# An antibody Fv against a restriction endonuclease

The target, a restriction endonuclease (or one domain of it) from unclassified Eubacteriales: MDGREFERFCAMLLQKNGFTKVQLTQASGDQGVDILAEKGGVQYAIQCKCYSSDLGNTPVQEVNAGRMIYGRHVGVVMTNRYFTRGAKEAAAQTNVLLWDRDTMKDFMRNI

The starting antibody Fv: VH: QVQLQHSGGGLEQPGGSLRISCAASGFSLNSGYMSWVRQAPGKGLQWVSTINIRKNKMHYADSVRGRFTVSRDTSKNMVYLQMNSLRVEDTALYYCVKEDADDDFWGQGTLVTVSS VL: DIQMTQSPATLSVSPGETVTLSCRASQSVFYDLAWYRHKAGQAPMILVSGAPTRQSGAPARFSGSGYGTEFTLTITSLQSEDFAVYYCLQDLLVALTFGQGTKVEVK

Structure prediction before any mutation:
Amino acid sequence: MDGREFERFCAMLLQKNGFTKVQLTQASGDQGVDILAEKGGVQYAIQCKCYSSDLGNTPVQEVNAGRMIYGRHVGVVMTNRYFTRGAKEAAAQTNVLLWDRDTMKDFMRNI
Amino acid sequence: QVQLQHSGGGLEQPGGSLRISCAASGFSLNSGYMSWVRQAPGKGLQWVSTINIRKNKMHYADSVRGRFTVSRDTSKNMVYLQMNSLRVEDTALYYCVKEDADDDFWGQGTLVTVSS
Amino acid sequence: DIQMTQSPATLSVSPGETVTLSCRASQSVFYDLAWYRHKAGQAPMILVSGAPTRQSGAPARFSGSGYGTEFTLTITSLQSEDFAVYYCLQDLLVALTFGQGTKVEVK
Repeated sequence: MDGREFERFCAMLLQKNGFTKVQLTQASGDQGVDILAEKGGVQYAIQCKCYSSDLGNTPVQEVNAGRMIYGRHVGVVMTNRYFTRGAKEAAAQTNVLLWDRDTMKDFMRNI
Repeated sequence: QVQLQHSGGGLEQPGGSLRISCAASGFSLNSGYMSWVRQAPGKGLQWVSTINIRKNKMHYADSVRGRFTVSRDTSKNMVYLQMNSLRVEDTALYYCVKEDADDDFWGQGTLVTVSS
Repeated sequence: DIQMTQSPATLSVSPGETVTLSCRASQSVFYDLAWYRHKAGQAPMILVSGAPTRQSGAPARFSGSGYGTEFTLTITSLQSEDFAVYYCLQDLLVALTFGQGTKVEVK
């Protein structure tokens, strides 16, 4: 499975939606951040997850840690699926946004 | 129990207009996506239009863009498809489809016939 | 748009047989692939979504698999209600696209 393919797809969506300085991180992925981007003066650290099922809280924790490492204002988990209640609760207690399938559909109207 | 009930189909002339409706029962139409999908005689399924219910954002197949308008009235639990400038190739059985994260539900369809 | 190509176009088989239907996407749809059964005179019925996830109400004899551009639906031990047209659908993009259908008919 090529998770890097989904990350490139997400990066293209961000570029089409007015994000700037869109950069894929190194393929390590162990810092929990796949994409760096900016919009409206806000610096984002983004983790992309392509799953066949809903996401739990682990990606939220990973990107929050990675956000701090990359010195970014906001963490994001971006997915083609939805988030569990646990993930939503974890994000509510951190500086992490959850961009689920509905959010991705909104981005896709520009491609 | 969830149901989608169609109304408004029928016969129209090329260049005419028709509005078809989809009434939701057994749930409140307040989120998710509603789509229109059609099947012309002897043909496969073809996507027509989608509306994001909460955000009121609409999307159209190229073949209908500019001629059809999808809309919703959440207070009446209704989705509509306004079809203008009808063409013979719009002749089809039209389904509404409610798509949520884990489920989809199909109406039984309503027939629209466009012929001179 | 993403084009979806199904094969074969038609399958003539006997009840009780096992069949595999194929669906190819013109570009990766990741896991965002669904399968429908459409019997004459009825609304289409979703069988599988998210590529392998069997939907509520779909009989256990249906199984999906695939990722990216290549997907299959396997139907074990065909029943009388399985003689129908089957469609794949990509729902990655907002502009949804169905395959052209595979007709499964009685030999």

Every structure and outcome here was predicted, and none was measured. Residues are numbered sequentially along each chain, not by an antibody convention.

The site combined a helical patch around target E5, F6 and F9, a charged helical stretch from R101 to R109, and loops around C50 and Y82. At the start, light-chain F30 and L92 rested on the first patch, light-chain Y31 lay along target C50 to S52, and light-chain D32 and D91 formed salt bridges with target R101. The heavy chain met target K105, D106, R109 and Y82.

In each round, a script introduced mutations into the best design so far, called the parent.

## The light-chain loops at target R101 and F9

Round 1 made light-chain D32Q/D91W/L92D, and the variant was predicted to bind far less tightly than the parent. It had no reliable pose. The mutations removed both aspartates paired with target R101 and put a charge where leucine had covered target F9. Either change could have been costly, but their effects could not be separated.

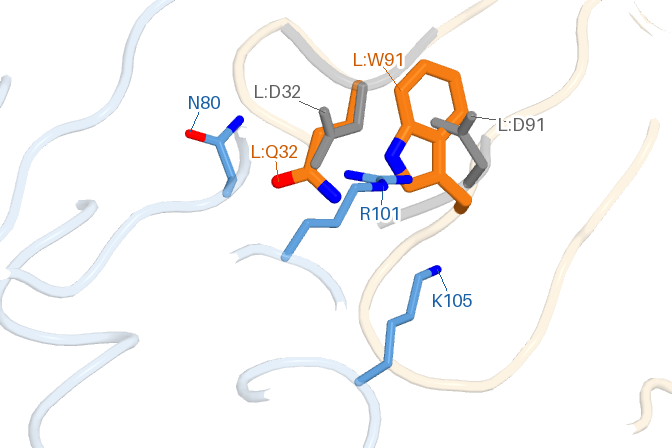
Light-chain D91W/D32Q, overlaid on the parent's pose near target N80, R101 and K105, with old side chains gray, new ones orange and target residues blue. Each close-up shows one of several predicted models, with close polar atoms joined by dashes; a bond that most other predictions lack is treated as absent in the text.

Round 2 combined heavy-chain D102E with light-chain F30I, and the modelled Fv bound much less readily. In the parent, heavy-chain D102 had only grazed target R81, whereas light-chain F30, in CDR-L1, had nestled against target E5, F6, F9 and C50. Losing that broad ring seemed the likelier cause, although the variant could not be placed with confidence.

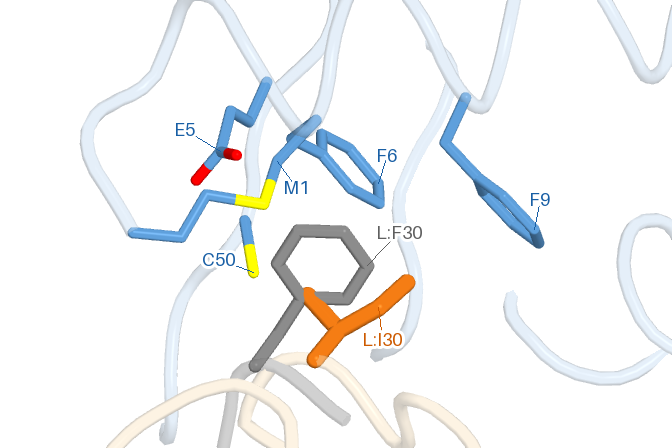
Light-chain F30I beside target M1, E5, F6, F9 and C50.

In round 3, heavy-chain N52R with light-chain F30Y appeared strongly unfavorable to predicted binding, and the pose was again uncertain. Tyrosine kept the ring but added a hydroxyl in largely nonpolar surroundings. Arginine added bulk and charge where asparagine had skimmed target D106. Either might have been responsible.

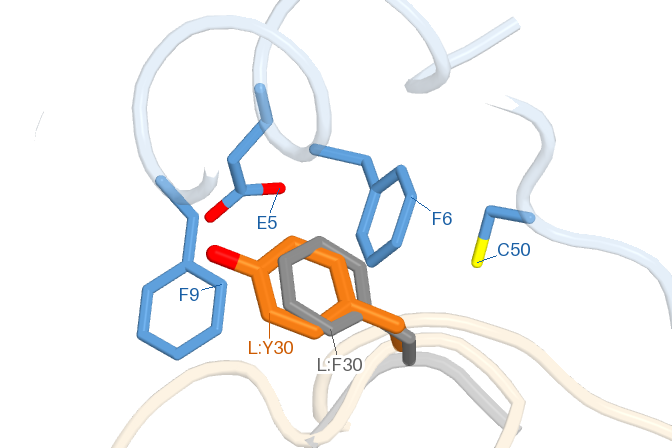
Light-chain F30Y beside target E5, F6, F9 and C50.

## CDR-H3, CDR-H1 and the neighboring light-chain loops

Once heavy-chain A101R was made in round 4, the computed interaction was strengthened. The CDR-H3 alanine had rested against target Y82. Arginine kept that contact and reached target D54 to form a salt bridge. This gain apparently outweighed both the nearby positive charge of target R81 and the loss of packing between heavy-chain Y33 and target K105. The variant became the parent.

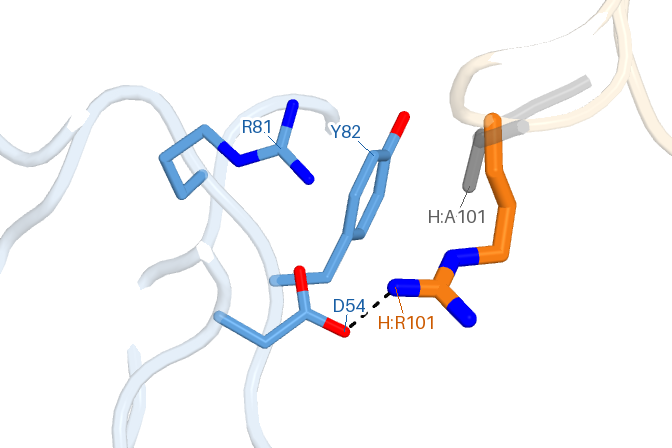
Heavy-chain A101R with target D54, R81 and Y82.

Round 5 tested heavy-chain Y33F, and the predicted verdict was roughly neutral. The CDR-H1 tyrosine now only brushed target D102 and K105, while phenylalanine packed against both. Heavy-chain E99 also gained salt bridges with target R101 and K105, but light-chain D91 and L92 lost backbone hydrogen bonds to target K105. Gains and losses may have cancelled, and the parent was retained.

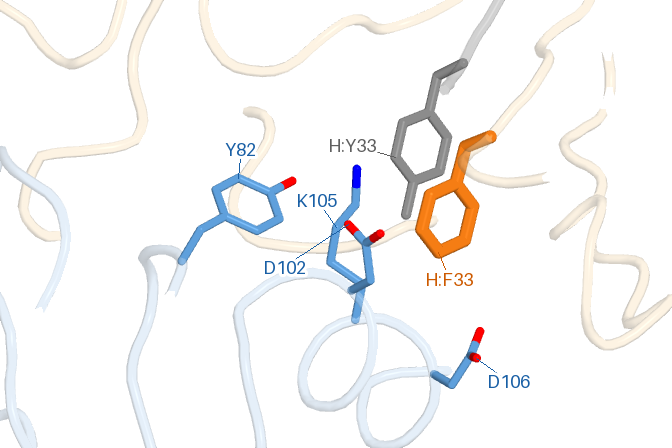
Heavy-chain Y33F with target Y82, D102, K105 and D106.

The round 6 variant, heavy-chain Y33F with light-chain T53N, was expected to bind about as well as the parent. Phenylalanine packed as in the previous round. In CDR-L2, asparagine formed a hydrogen bond to the backbone of target S52, which threonine had hardly reached. A new hydrogen bond often merely replaces one to water, which could explain the lack of benefit. The variant was set aside.

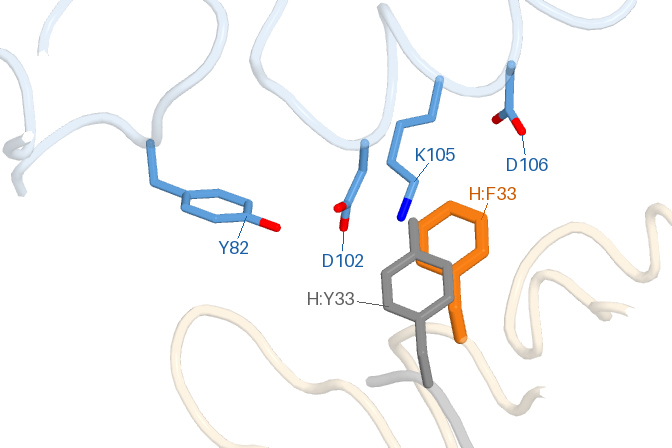
Heavy-chain Y33F in round 6, near target Y82, D102, K105 and D106.

Round 7 joined heavy-chain Y33F to light-chain D32Q/P52V, and the modelled Fv bound more readily. Phenylalanine again lay against target D102 and K105. Glutamine preserved the hydrogen bond to target N80 and exchanged the salt bridge with target R101 for packing, while valine touched target S52 less than proline had. Because heavy-chain Y33F alone had been neutral, the light-chain pair probably contributed, though the contacts did not show how. All three mutations were carried forward.

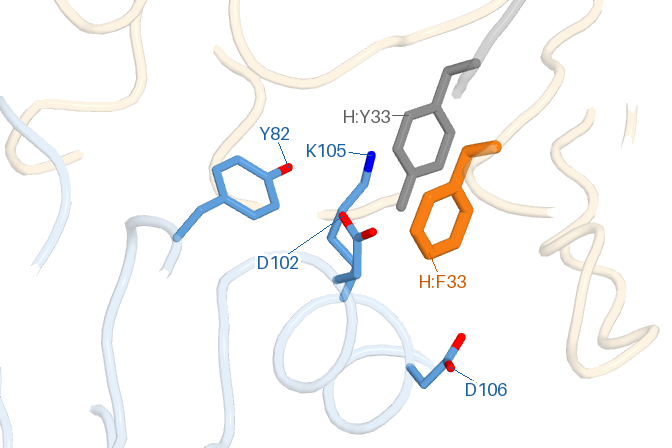
Heavy-chain Y33F in round 7, near target Y82, D102, K105 and D106.

In round 8, heavy-chain D102G seemed unfavorable to predicted binding. In this parent, the CDR-H3 aspartate formed a salt bridge with target R81. Glycine gave that up and made only glancing contact with target Y82. The lost charge pair offered the simplest explanation, perhaps compounded by a more flexible loop, and the aspartate stayed.

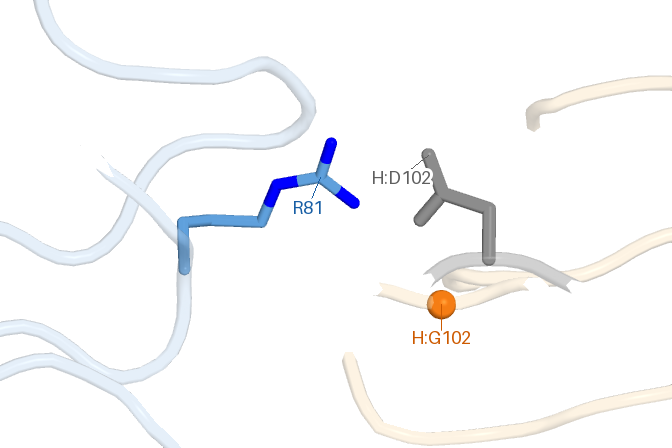
Heavy-chain D102G beside target R81.

## CDR-H2, CDR-L3 and CDR-L2

With heavy-chain N52S/M58V in round 9, the computed interaction grew stronger. Asparagine had by now formed a hydrogen bond to target D106, which the shorter serine scarcely touched in this model. Neither methionine nor valine at heavy-chain position 58 made steady contact with the target. The contacts did not explain the gain, and both mutations passed into the parent.

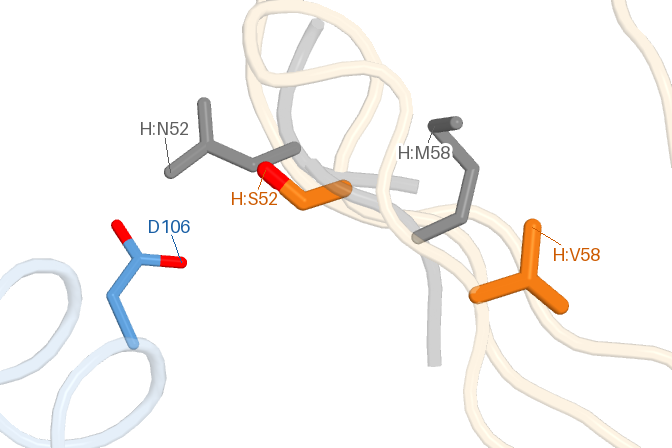
Heavy-chain N52S/M58V with target D106.

Round 10 paired heavy-chain K55L with light-chain V94L, a change predicted to stabilize binding. The heavy-chain leucine kept lysine's contact with target D106 and added R109, while neighboring heavy-chain R54 gained a salt bridge with target D106. In CDR-L3, valine had met only target M108, whereas leucine spanned K105, M108 and R109.

Lysine and arginine have long hydrocarbon stems, so even a charged helix offers nonpolar surface. Both leucines plausibly took advantage of it, though neither was tested alone. The pair was kept.

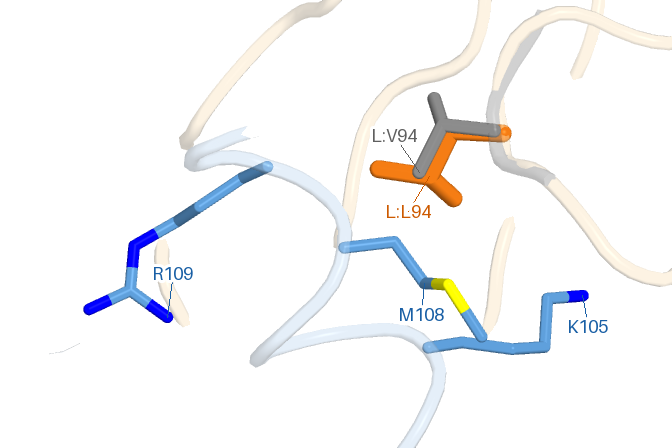
Light-chain V94L with target K105, M108 and R109.

The light-chain L92S variant of round 11 was predicted to bind far less tightly than the parent. Leucine had bridged target F9 and M108, and the small, polar serine hardly reached either. A new hydrogen bond from light-chain S28 to target E5 did not compensate. Because this mutation came alone, it pointed directly to the value of hydrophobic packing here.

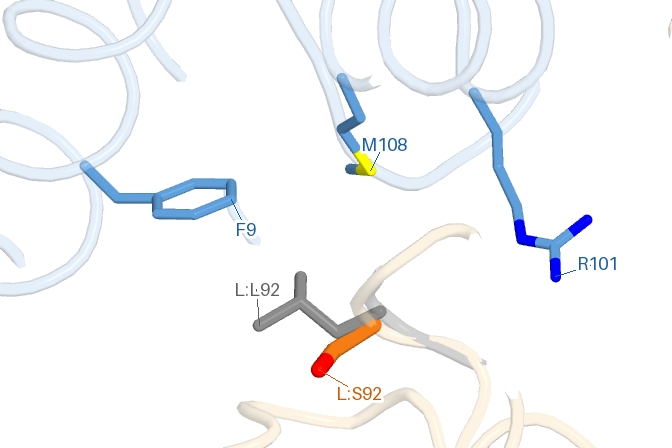
Light-chain L92S with target F9, R101 and M108.

Given light-chain T53N alone in round 12, the modelled Fv bound much as before. Asparagine again replaced threonine's faint contact with a hydrogen bond to the backbone of target S52. That bond had now brought no clear benefit in two different parents, and threonine remained.

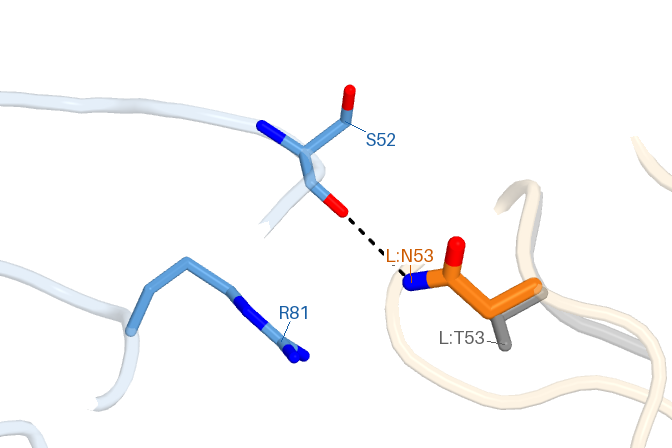
Light-chain T53N near target S52 and R81.

In round 13, light-chain L94R appeared highly unfavorable to predicted binding. Of leucine's contacts with target K105, M108 and R109, arginine retained only R109. It probably suffered both from lost nonpolar packing and from bringing a positive charge toward basic residues. The parent was unchanged.

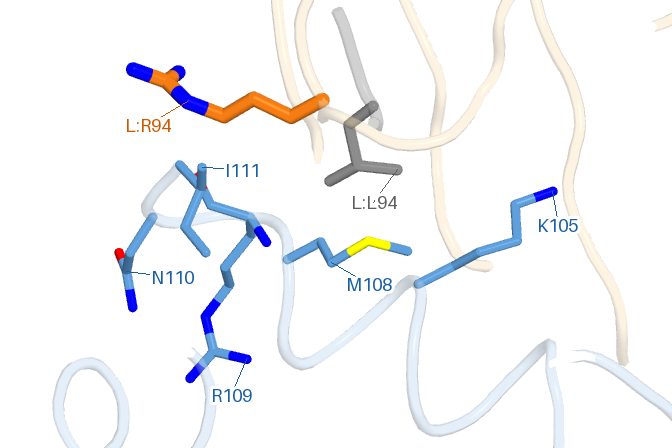
Light-chain L94R with target K105, M108, R109, N110 and I111.

## Charge pairs and aromatic contacts across both chains

Once heavy-chain R101I and light-chain D91G were made in round 14, the computed interaction was severely undermined, and no dependable pose emerged. Isoleucine could not reproduce arginine's salt bridge with target D54, nor could glycine replace aspartate's with target R101. The starting design had bound in a defined modelled pose without that arginine, which cast more suspicion on the light-chain mutation without isolating it.

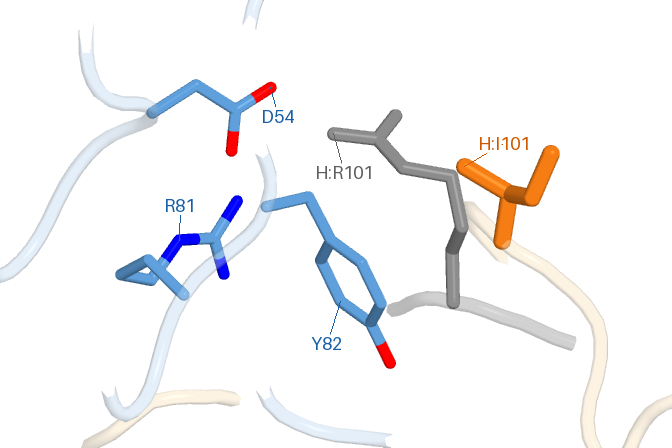
Heavy-chain R101I, overlaid on the parent's pose near target D54, R81 and Y82.

Round 15 combined heavy-chain R54L with light-chain F30A/L92W, and the predicted verdict was strongly destabilizing. Leucine lost arginine's salt bridge with target D106, and alanine surrendered the ring's packing on target E5, F6, F9 and C50. Tryptophan covered target M1, F6 and F9 but left M108. A larger side chain in CDR-L3 evidently did not make up for the combined losses.

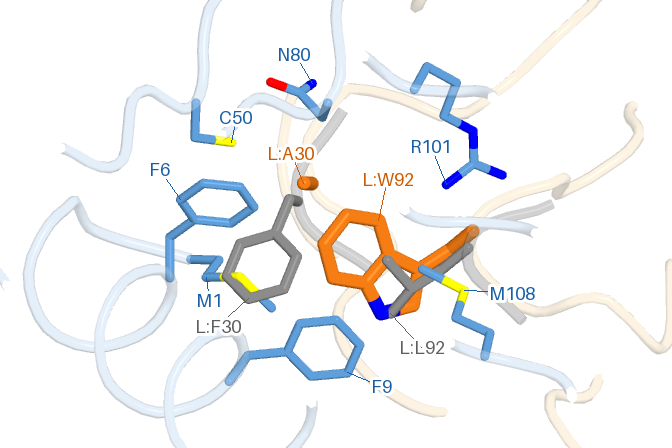
Light-chain L92W/F30A with target M1, F6, F9, C50, N80, R101 and M108.

The round 16 variant, heavy-chain F33M with light-chain L94F, was expected to bind less tightly than the parent. The heavy-chain phenylalanine had covered target D102, K105 and D106, and the light-chain leucine target K105, M108 and R109. Each replacement kept only K105, which also lost its salt bridge with heavy-chain E99. Both new residues were hydrophobic, suggesting that shape mattered along this helix too.

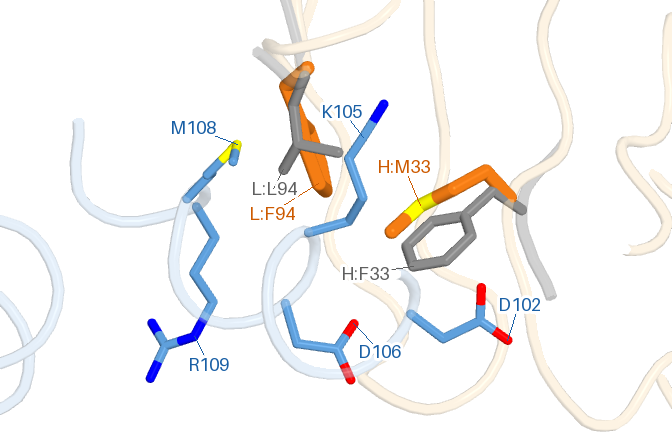
Light-chain L94F and heavy-chain F33M with target D102, K105, D106, M108 and R109.

Carrying heavy-chain R54L and light-chain D91Y in round 17, the modelled Fv bound far less readily. Leucine again lost contact with target D106. Tyrosine preserved the backbone hydrogen bond to target R101 and packed against it, but lacked aspartate's charge. The missing salt bridges were a likely cause, with the share of each unknown.

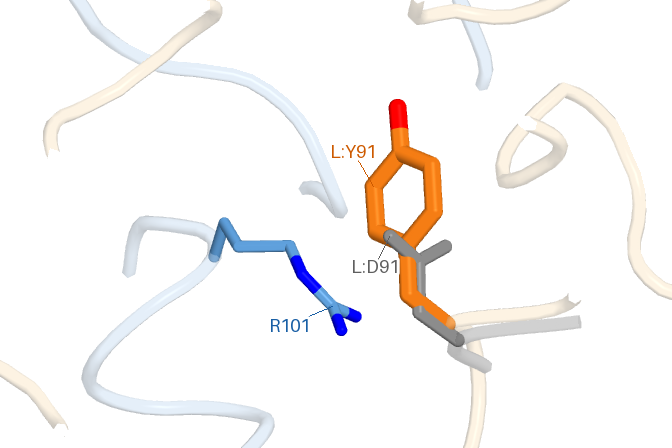
Light-chain D91Y beside target R101.

In round 18, heavy-chain R54K with light-chain Y31P seemed very unfavorable to predicted binding. Lysine kept the positive charge but made no lasting contact with target D106, perhaps because it lacked arginine's reach. Tyrosine had stretched across target M1, C50, Y51 and S52, whereas proline met only C50 and may also have constrained CDR-L1. Either mutation could have driven the decline.

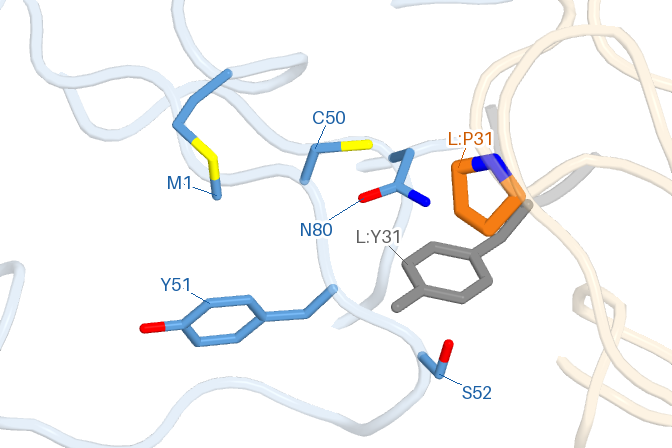
Light-chain Y31P with target M1, C50, Y51, S52 and N80.

## The whole interface

The best design came from round 10 and was predicted to bind far better than the start. It carried heavy-chain Y33F/N52S/K55L/M58V/A101R and light-chain D32Q/P52V/V94L. Its interface was modelled with confidence, and in that model heavy-chain S52 did form a hydrogen bond to target D106.

Its sequence: VH: QVQLQHSGGGLEQPGGSLRISCAASGFSLNSGFMSWVRQAPGKGLQWVSTISIRLNKVHYADSVRGRFTVSRDTSKNMVYLQMNSLRVEDTALYYCVKEDRDDDFWGQGTLVTVSS VL: DIQMTQSPATLSVSPGETVTLSCRASQSVFYQLAWYRHKAGQAPMILVSGAVTRQSGAPARFSGSGYGTEFTLTITSLQSEDFAVYYCLQDLLLALTFGQGTKVEVK

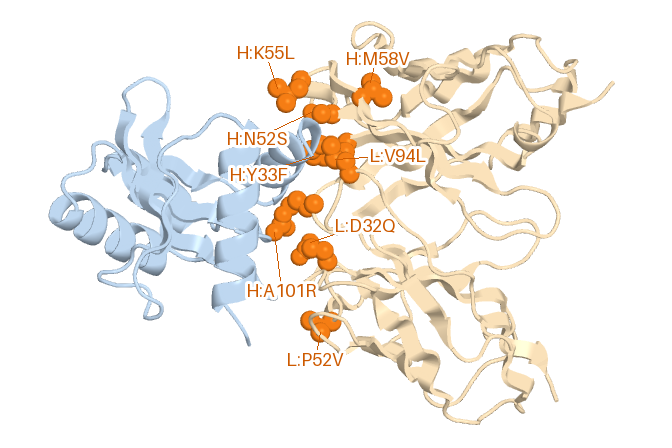
The final complex, with the target pale blue, the Fv pale orange and side chains that differ from the start as orange spheres.

The predictions favored a binder that covered the target's nonpolar surface with closely fitting side chains. Light-chain L92 on target F9 and M108, and light-chain L94 on target K105, M108 and R109, had the most direct support. Combined mutations also argued for keeping light-chain F30 against target F6 and F9 and light-chain Y31 along the target's C50 loop, and were consistent with heavy-chain F33 and L55 suiting the charged helix.

Around that packing, the predictions favored complementary charges. Single mutations supported arginine at heavy-chain position 101, facing target D54, and aspartate at heavy-chain position 102, facing target R81. Less direct evidence supported light-chain D91 opposite target R101 and heavy-chain R54 opposite target D106. Light-chain position 32 accepted an uncharged glutamine that preserved the hydrogen bond to target N80.

The predictions disfavored a small polar residue at light-chain position 92, a positive charge at light-chain position 94, and every variant that replaced light-chain F30, Y31 or D91. They also gave no reason to count an extra hydrogen bond from light-chain position 53 as a gain in binding.